# Minibinder substitutions against oxepin-CoA hydrolase

The target is oxepin-CoA hydrolase / 3-oxo-5,6-dehydrosuberyl-CoA semialdehyde dehydrogenase from Cyclobacteriaceae.

Target sequence: MVLHASQLQDSLTILKSDSKPLFGKMTAQHMVEHLTITLKLSIGKIKYPTFTPSERALIAKNNLLFTELEMGKGMTPPNDTGELYPLKYPDLEKAKTAFLQAWDEYIAYYEKNEGASEVHPRFGHLNKDEWSRFHFKHFMHHFKQFGVWLSDAKG

Starting minibinder: SALIAALLLILYFIFLDSPDDYLSFEALDGGEKFRVTINNSKGKTTKVFTQDELIKFVMKEDPEEAKQFVFSPEFQEFFLEEGENAEDYFDFN

All structures and binding effects here are computed predictions, so experiments could show something different.

## Round 1: S1N+L16V+Q68V

Relative to the starting design, our first template, S1N+L16V+Q68V is predicted to weaken binding. Binder loop residues S1 and L16 originally make backbone hydrogen bonds to target Y48 and K88, respectively, while Q68 in helix 3 rests against target P86. The variant cannot be placed reliably on the target, and the three effects cannot be separated.

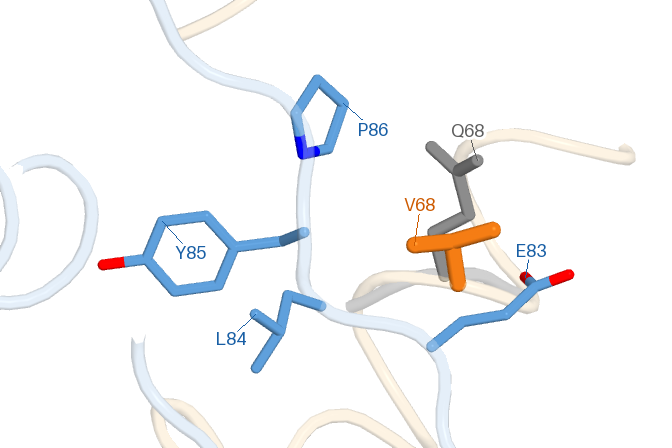
Q68V near target E83, L84, Y85 and P86, with the old side chain gray, the new one orange and target residues blue. These views use one predicted model apiece and draw its polar contacts as dashes; the description keeps to bonds found in a majority of the models.

## Round 2: D21Q+E74N+N85T

With D21Q+E74N+N85T, computed binding goes down sharply. In the template, E74 of helix 4 lies against target M26, H34 and Y85. In the binder's loops, N85 hydrogen-bonds to target N79 and D21 grazes target K45. Removing two negative charges may be costly against a lysine-rich site, but there is no trustworthy bound structure to check this against.

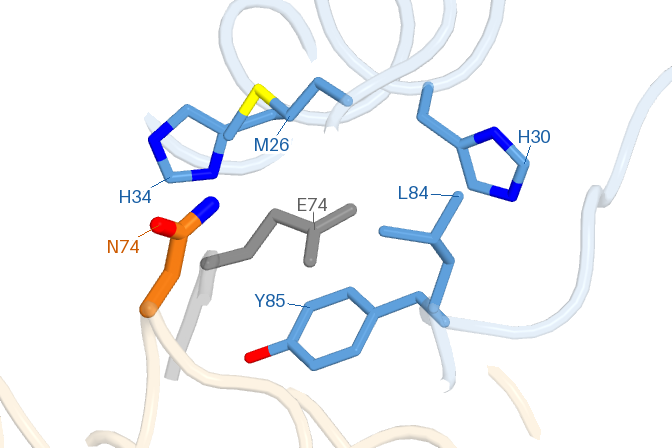
E74N, with the variant overlaid on the template's pose, beside target M26, H30, H34, L84 and Y85.

## Round 3: S1M+A5I+S24E

S1M+A5I+S24E is a much poorer predicted binder. Before the change, binder S1 bonds to target Y48, A5 in helix 1 just reaches that tyrosine, and S24 in strand 1 sits against target K47. All three replacements are larger, so crowding is plausible, although the variant's position is too uncertain to show it.

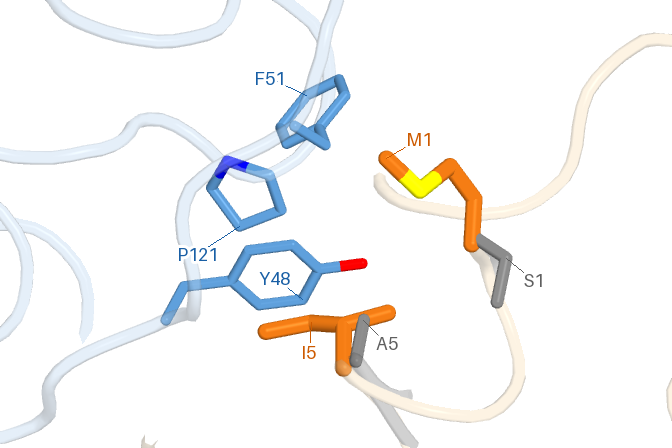
S1M and A5I with target Y48, F51 and P121.

## Round 4: S1W

S1W comes out behind in the prediction. The tryptophan keeps the backbone hydrogen bond to target Y48 and adds packing against Y48, P49 and F51. Those contacts look favorable and do not explain the loss, a reminder that touching more of the target need not improve a design.

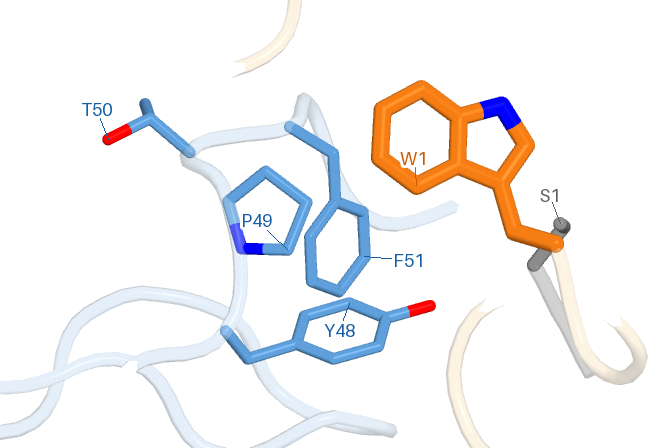
S1W beside target Y48, P49, T50 and F51.

## Round 5: L23D

L23D is predicted to diminish binding severely. Binder L23 belongs to strand 1 and pairs its backbone with those of target K45 and K47, as in a β-sheet. With aspartate, no dependable binding arrangement emerges. Aspartate is a poor strand former and would put a charge near hydrophobic target I46, either of which could upset the pairing.

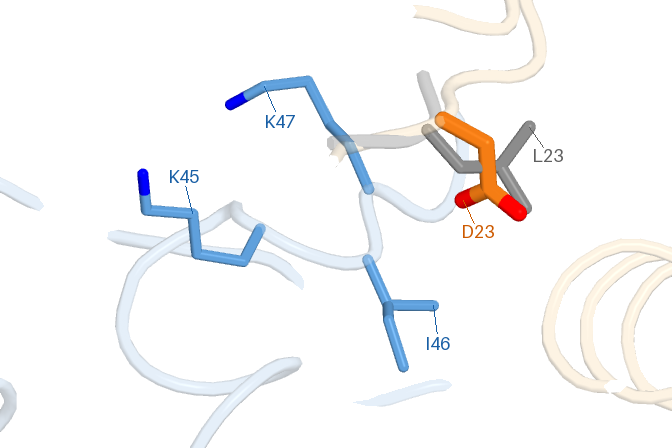
L23D alongside target K45, I46 and K47.

## Round 6: L23V

L23V is predicted to strengthen binding, and this variant becomes the template. Valine preserves the backbone bonds to target K45 and K47 and adds side-chain contact with I46. Elsewhere, binder L9 also reaches target I46, and binder E74 meets target L84.

Valine is β-branched and favors an extended backbone. It probably supports the strand while giving I46 a nonpolar neighbor, two things aspartate does poorly.

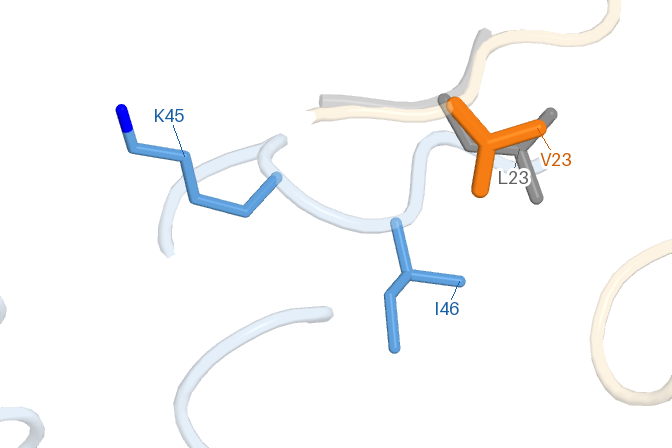
L23V next to target K45 and I46.

## Round 7: L8V

L8V comes out far behind the new template in the prediction. Leucine at this helix 1 position spans target I46 and Y48, whereas valine reaches only Y48. The contact between binder E74 and target L84 also disappears. The swap that suits the strand is probably too short here, and β-branching is less comfortable in a helix.

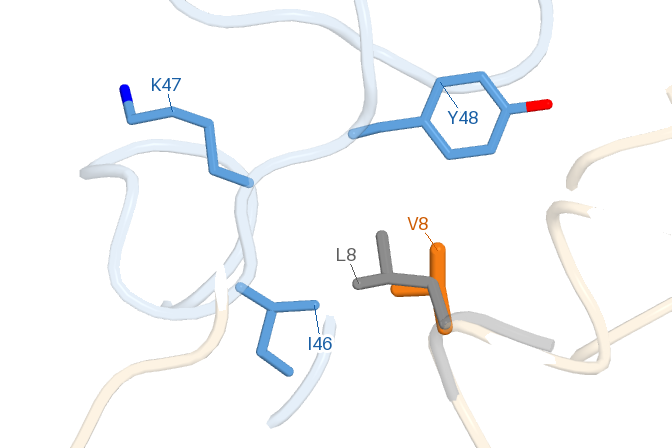
L8V with target I46, K47 and Y48.

## Round 8: F25D+K67H+Q68K

Computed binding goes down steeply with F25D+K67H+Q68K. Template F25 extends the backbone pairing with target K47 and leans on P49. In binder helix 3, K67 has no lasting target contact and Q68 only skims target E83, L84 and P86. Aspartate in the pairing strand is a reasonable suspect, but the variant has no well-defined placement and the substitution is not tested alone.

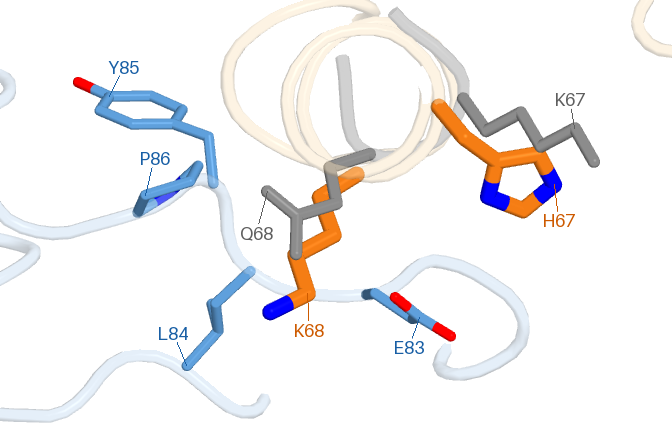
Q68K and K67H with target E83, L84, Y85 and P86.

## Round 9: L80K

L80K is predicted to boost binding greatly and joins L23V in the template. The leucine, in helix 4, only brushes target M75, and the lysine has no consistent target partner at all.

The changes appear elsewhere. Binder L9, Q68 and P73 gain contacts with target I37, Y85 and G82, respectively. Binder E74 leaves target H34 and L84, and binder E77 loses a hydrogen bond to H34. These exchanges do not clearly account for so large a gain. Perhaps a solvent-friendly lysine lets helix 4 settle differently.

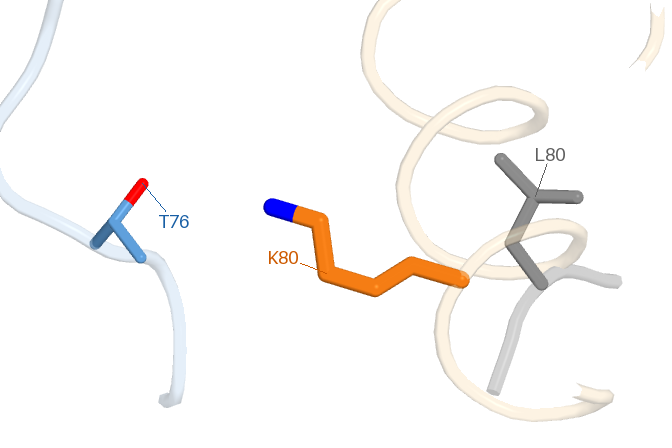
L80K near target T76, with the old binder overlaid on the new pose.

## Round 10: F25M

F25M leaves computed binding essentially unchanged, so the template keeps F25. Methionine retains both the backbone pairing with target K47 and the contact with P49, although binder A5 and P73 lose touch with target Y48 and G82. A flexible hydrophobic side chain apparently serves as well as a ring here.

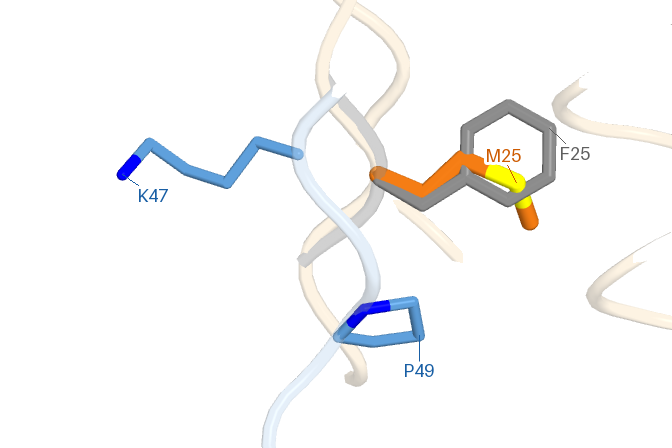
F25M beside target K47 and P49.

## Round 11: F75N

F75N makes a poorer predicted binder. In this template, F75 of helix 4 has no persistent target contact, and asparagine only just reaches target Y85. Meanwhile binder L9, Q68 and S72 lose their respective contacts with target I37, Y85 and L84. In these surroundings, removing the ring may disturb the binder's own packing without providing a firm polar interaction in return.

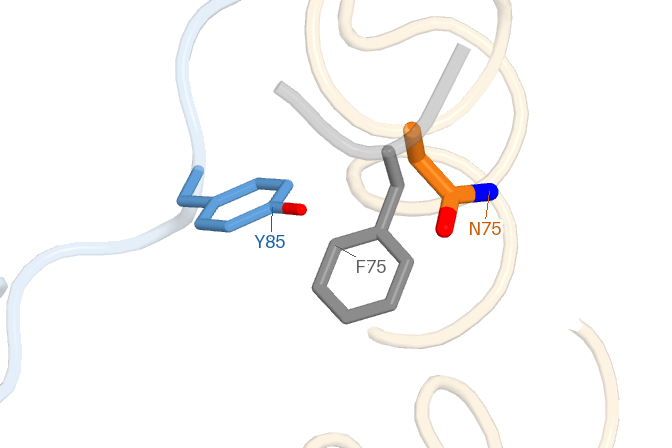
F75N near target Y85.

## Round 12: Y22H+V23Y+Q68I

Y22H+V23Y+Q68I is predicted to weaken binding greatly. Template Y22 lies along target K45, V23 pairs with the target backbone and contacts I46, and Q68 hydrogen-bonds to the backbone of target L84 while touching Y85 and P86. Tyrosine may be too bulky at position 23, and isoleucine cannot form a side-chain hydrogen bond. Without a reliable model of this complex, neither explanation can be singled out.

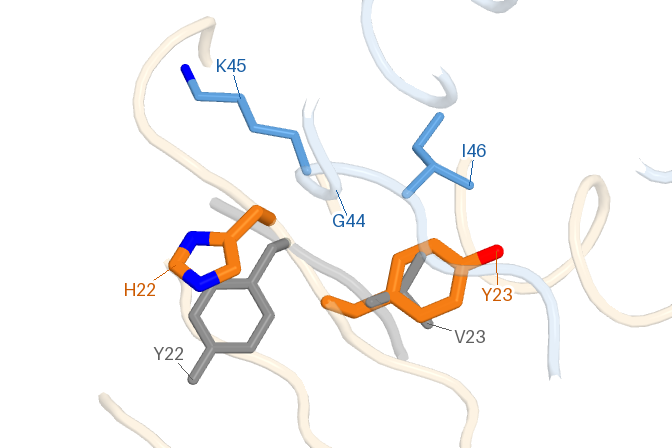
V23Y and Y22H with target G44, K45 and I46.

## Round 13: L16V

L16V comes out level in the prediction and is not carried forward. The loop's backbone hydrogen bond to target K88 survives, as expected for an interaction that needs no particular side chain. Binder Y12 trades contact with target I37 for a hydrogen bond to K40. This hints that L16V is not the main problem in round 1, though the template differs.

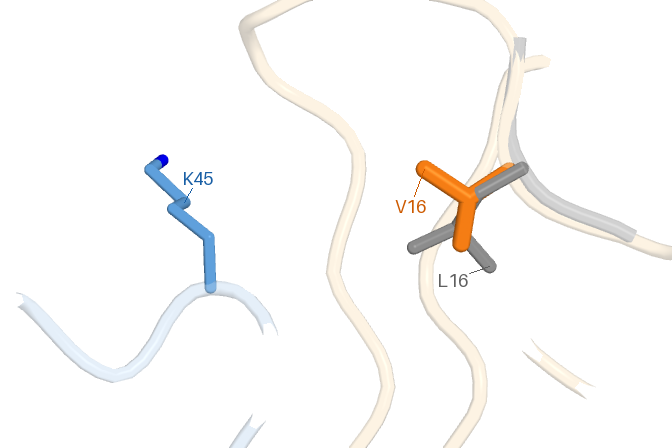
L16V with target K45.

## Round 14: F25M+F69V+F75N

With F25M+F69V+F75N, computed binding goes up, and all three enter the template. M25 preserves the contacts with target K47 and P49. In helix 3, F69 had pressed against target Y85 and P86, which the smaller valine hardly reaches. N75 now both hydrogen-bonds to Y85 and nestles against it.

Binder P19 gains a backbone hydrogen bond to target K45, and binder F71 meets target E83. In exchange, binder L9 loses target I37 and I46, and Q68 loses Y85.

On the same template, F25M alone is neutral and F75N alone is unfavorable, so the single substitutions would not suggest this result. Shrinking residue 69 may make room for N75 to engage Y85, but F69V is not tested alone and the credit belongs to the combination.

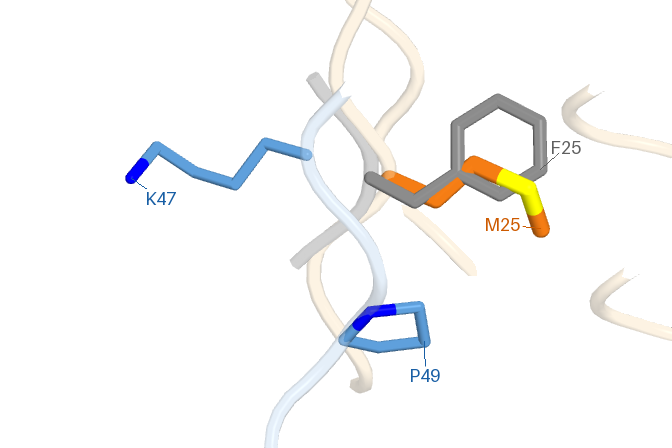
F25M with target K47 and P49.

## Round 15: P19Y

P19Y makes little difference to predicted binding, and the template stays as it is. This loop proline has a backbone hydrogen bond to target K45 and touches Q101. Tyrosine moves the backbone bond to target K40, lies against K40, A98, Q101, A102 and E105, and hydrogen-bonds to E105 and the A102 backbone. Binder N75, however, loses its packing against target Y85. That loss, or the loss of proline's rigidity, may offset the new interactions.

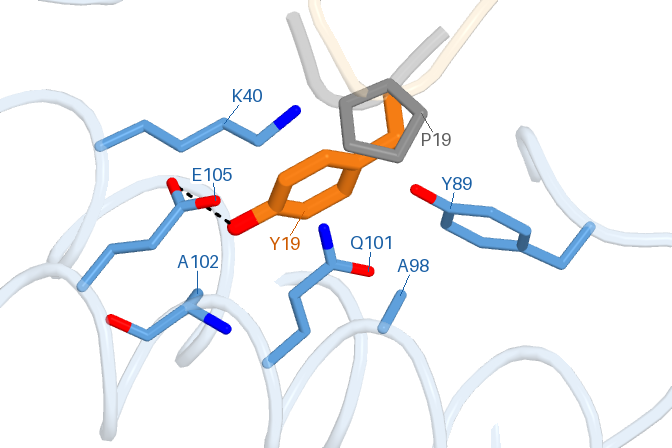
P19Y among target K40, Y89, A98, Q101, A102 and E105.

## Round 16: S1I

S1I is predicted to diminish binding. The backbone bond to target Y48 remains, and isoleucine adds contact with F51. Further away, binder E77 gains target T76 while binder E74 loses target M26. As with tryptophan, the local contacts give no clear reason. A large hydrophobic group on a mobile chain end may stay too exposed to be useful.

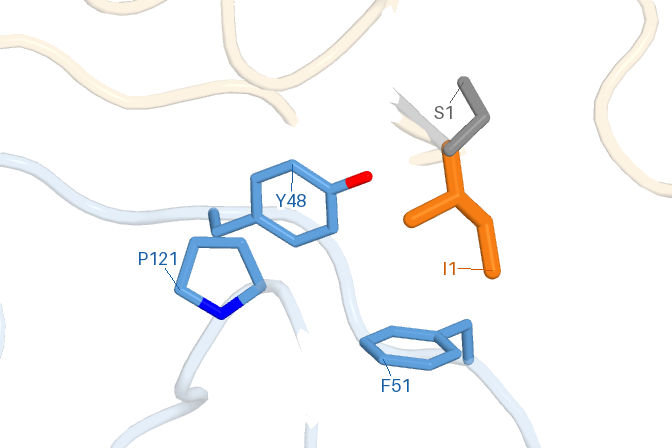
S1I with target Y48, F51 and P121.

## Round 17: E65F

E65F comes out behind in the prediction. Both side chains contact target P86 from helix 3, but with phenylalanine the binder shifts. Its L9 gains target Y85, while P19 loses the backbone bond to target K45, and Q68 and F71 part from target P86 and E83. Aromatic rings often stack well on proline, yet accommodating this one seems to cost contacts elsewhere.

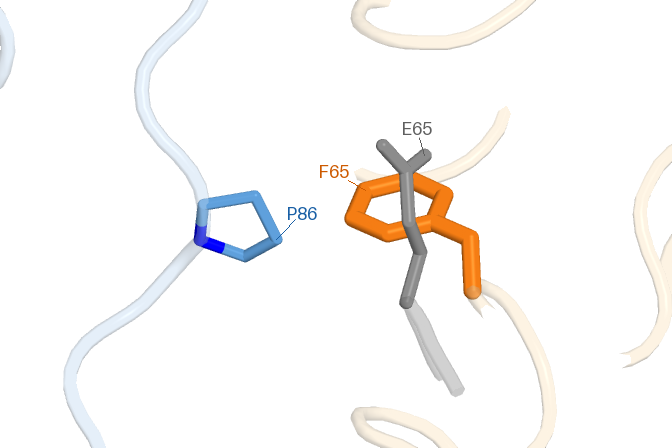
E65F beside target P86.

## The final design and what the target wants

The best design is the round 14 template, carrying L23V+F25M+F69V+F75N+L80K. It is a far better predicted binder than the start, and its interface is modelled with confidence.

Final sequence: SALIAALLLILYFIFLDSPDDYVSMEALDGGEKFRVTINNSKGKTTKVFTQDELIKFVMKEDPEEAKQVVFSPENQEFFKEEGENAEDYFDFN

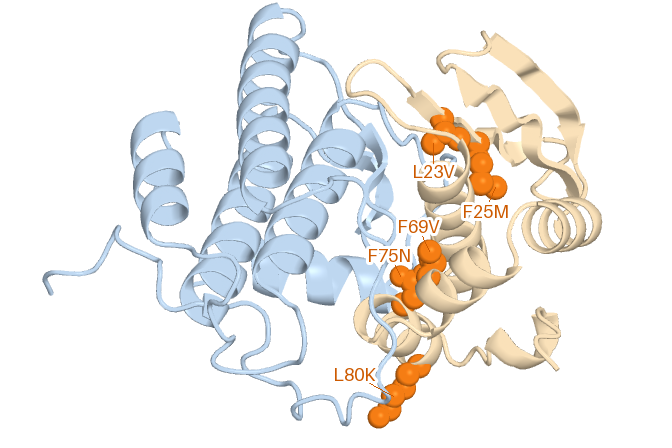
The whole final complex, with the target pale blue, the binder pale orange and side chains that differ from the start as orange spheres.

The predictions favor a binder strand that pairs with target K45 and K47, backed by hydrophobic contact with I46, Y48 and P49. That means a compact strand former such as valine at binder position 23, methionine or phenylalanine at 25, and leucine's reach at 8. Avoid aspartate in this strand, most clearly at 23, and avoid shortening L8.

A second patch centers on target Y85, P86 and K88. Binder Y12 and F13 cover target I37 and K88, F13 extends to Y85 and P86, and D17 forms a salt bridge with K88, though none of these three is varied. Beside Y85, the predictions favor a hydrogen-bonding asparagine at binder position 75 when it comes with V69 and M25, but not alone.

Around the edges, they favor lysine over leucine at binder position 80, serine over a bulky hydrophobe at 1, and glutamate over phenylalanine at 65. Keep these positions polar, and place the hydrophobic side chains along helix 1 and the paired strand.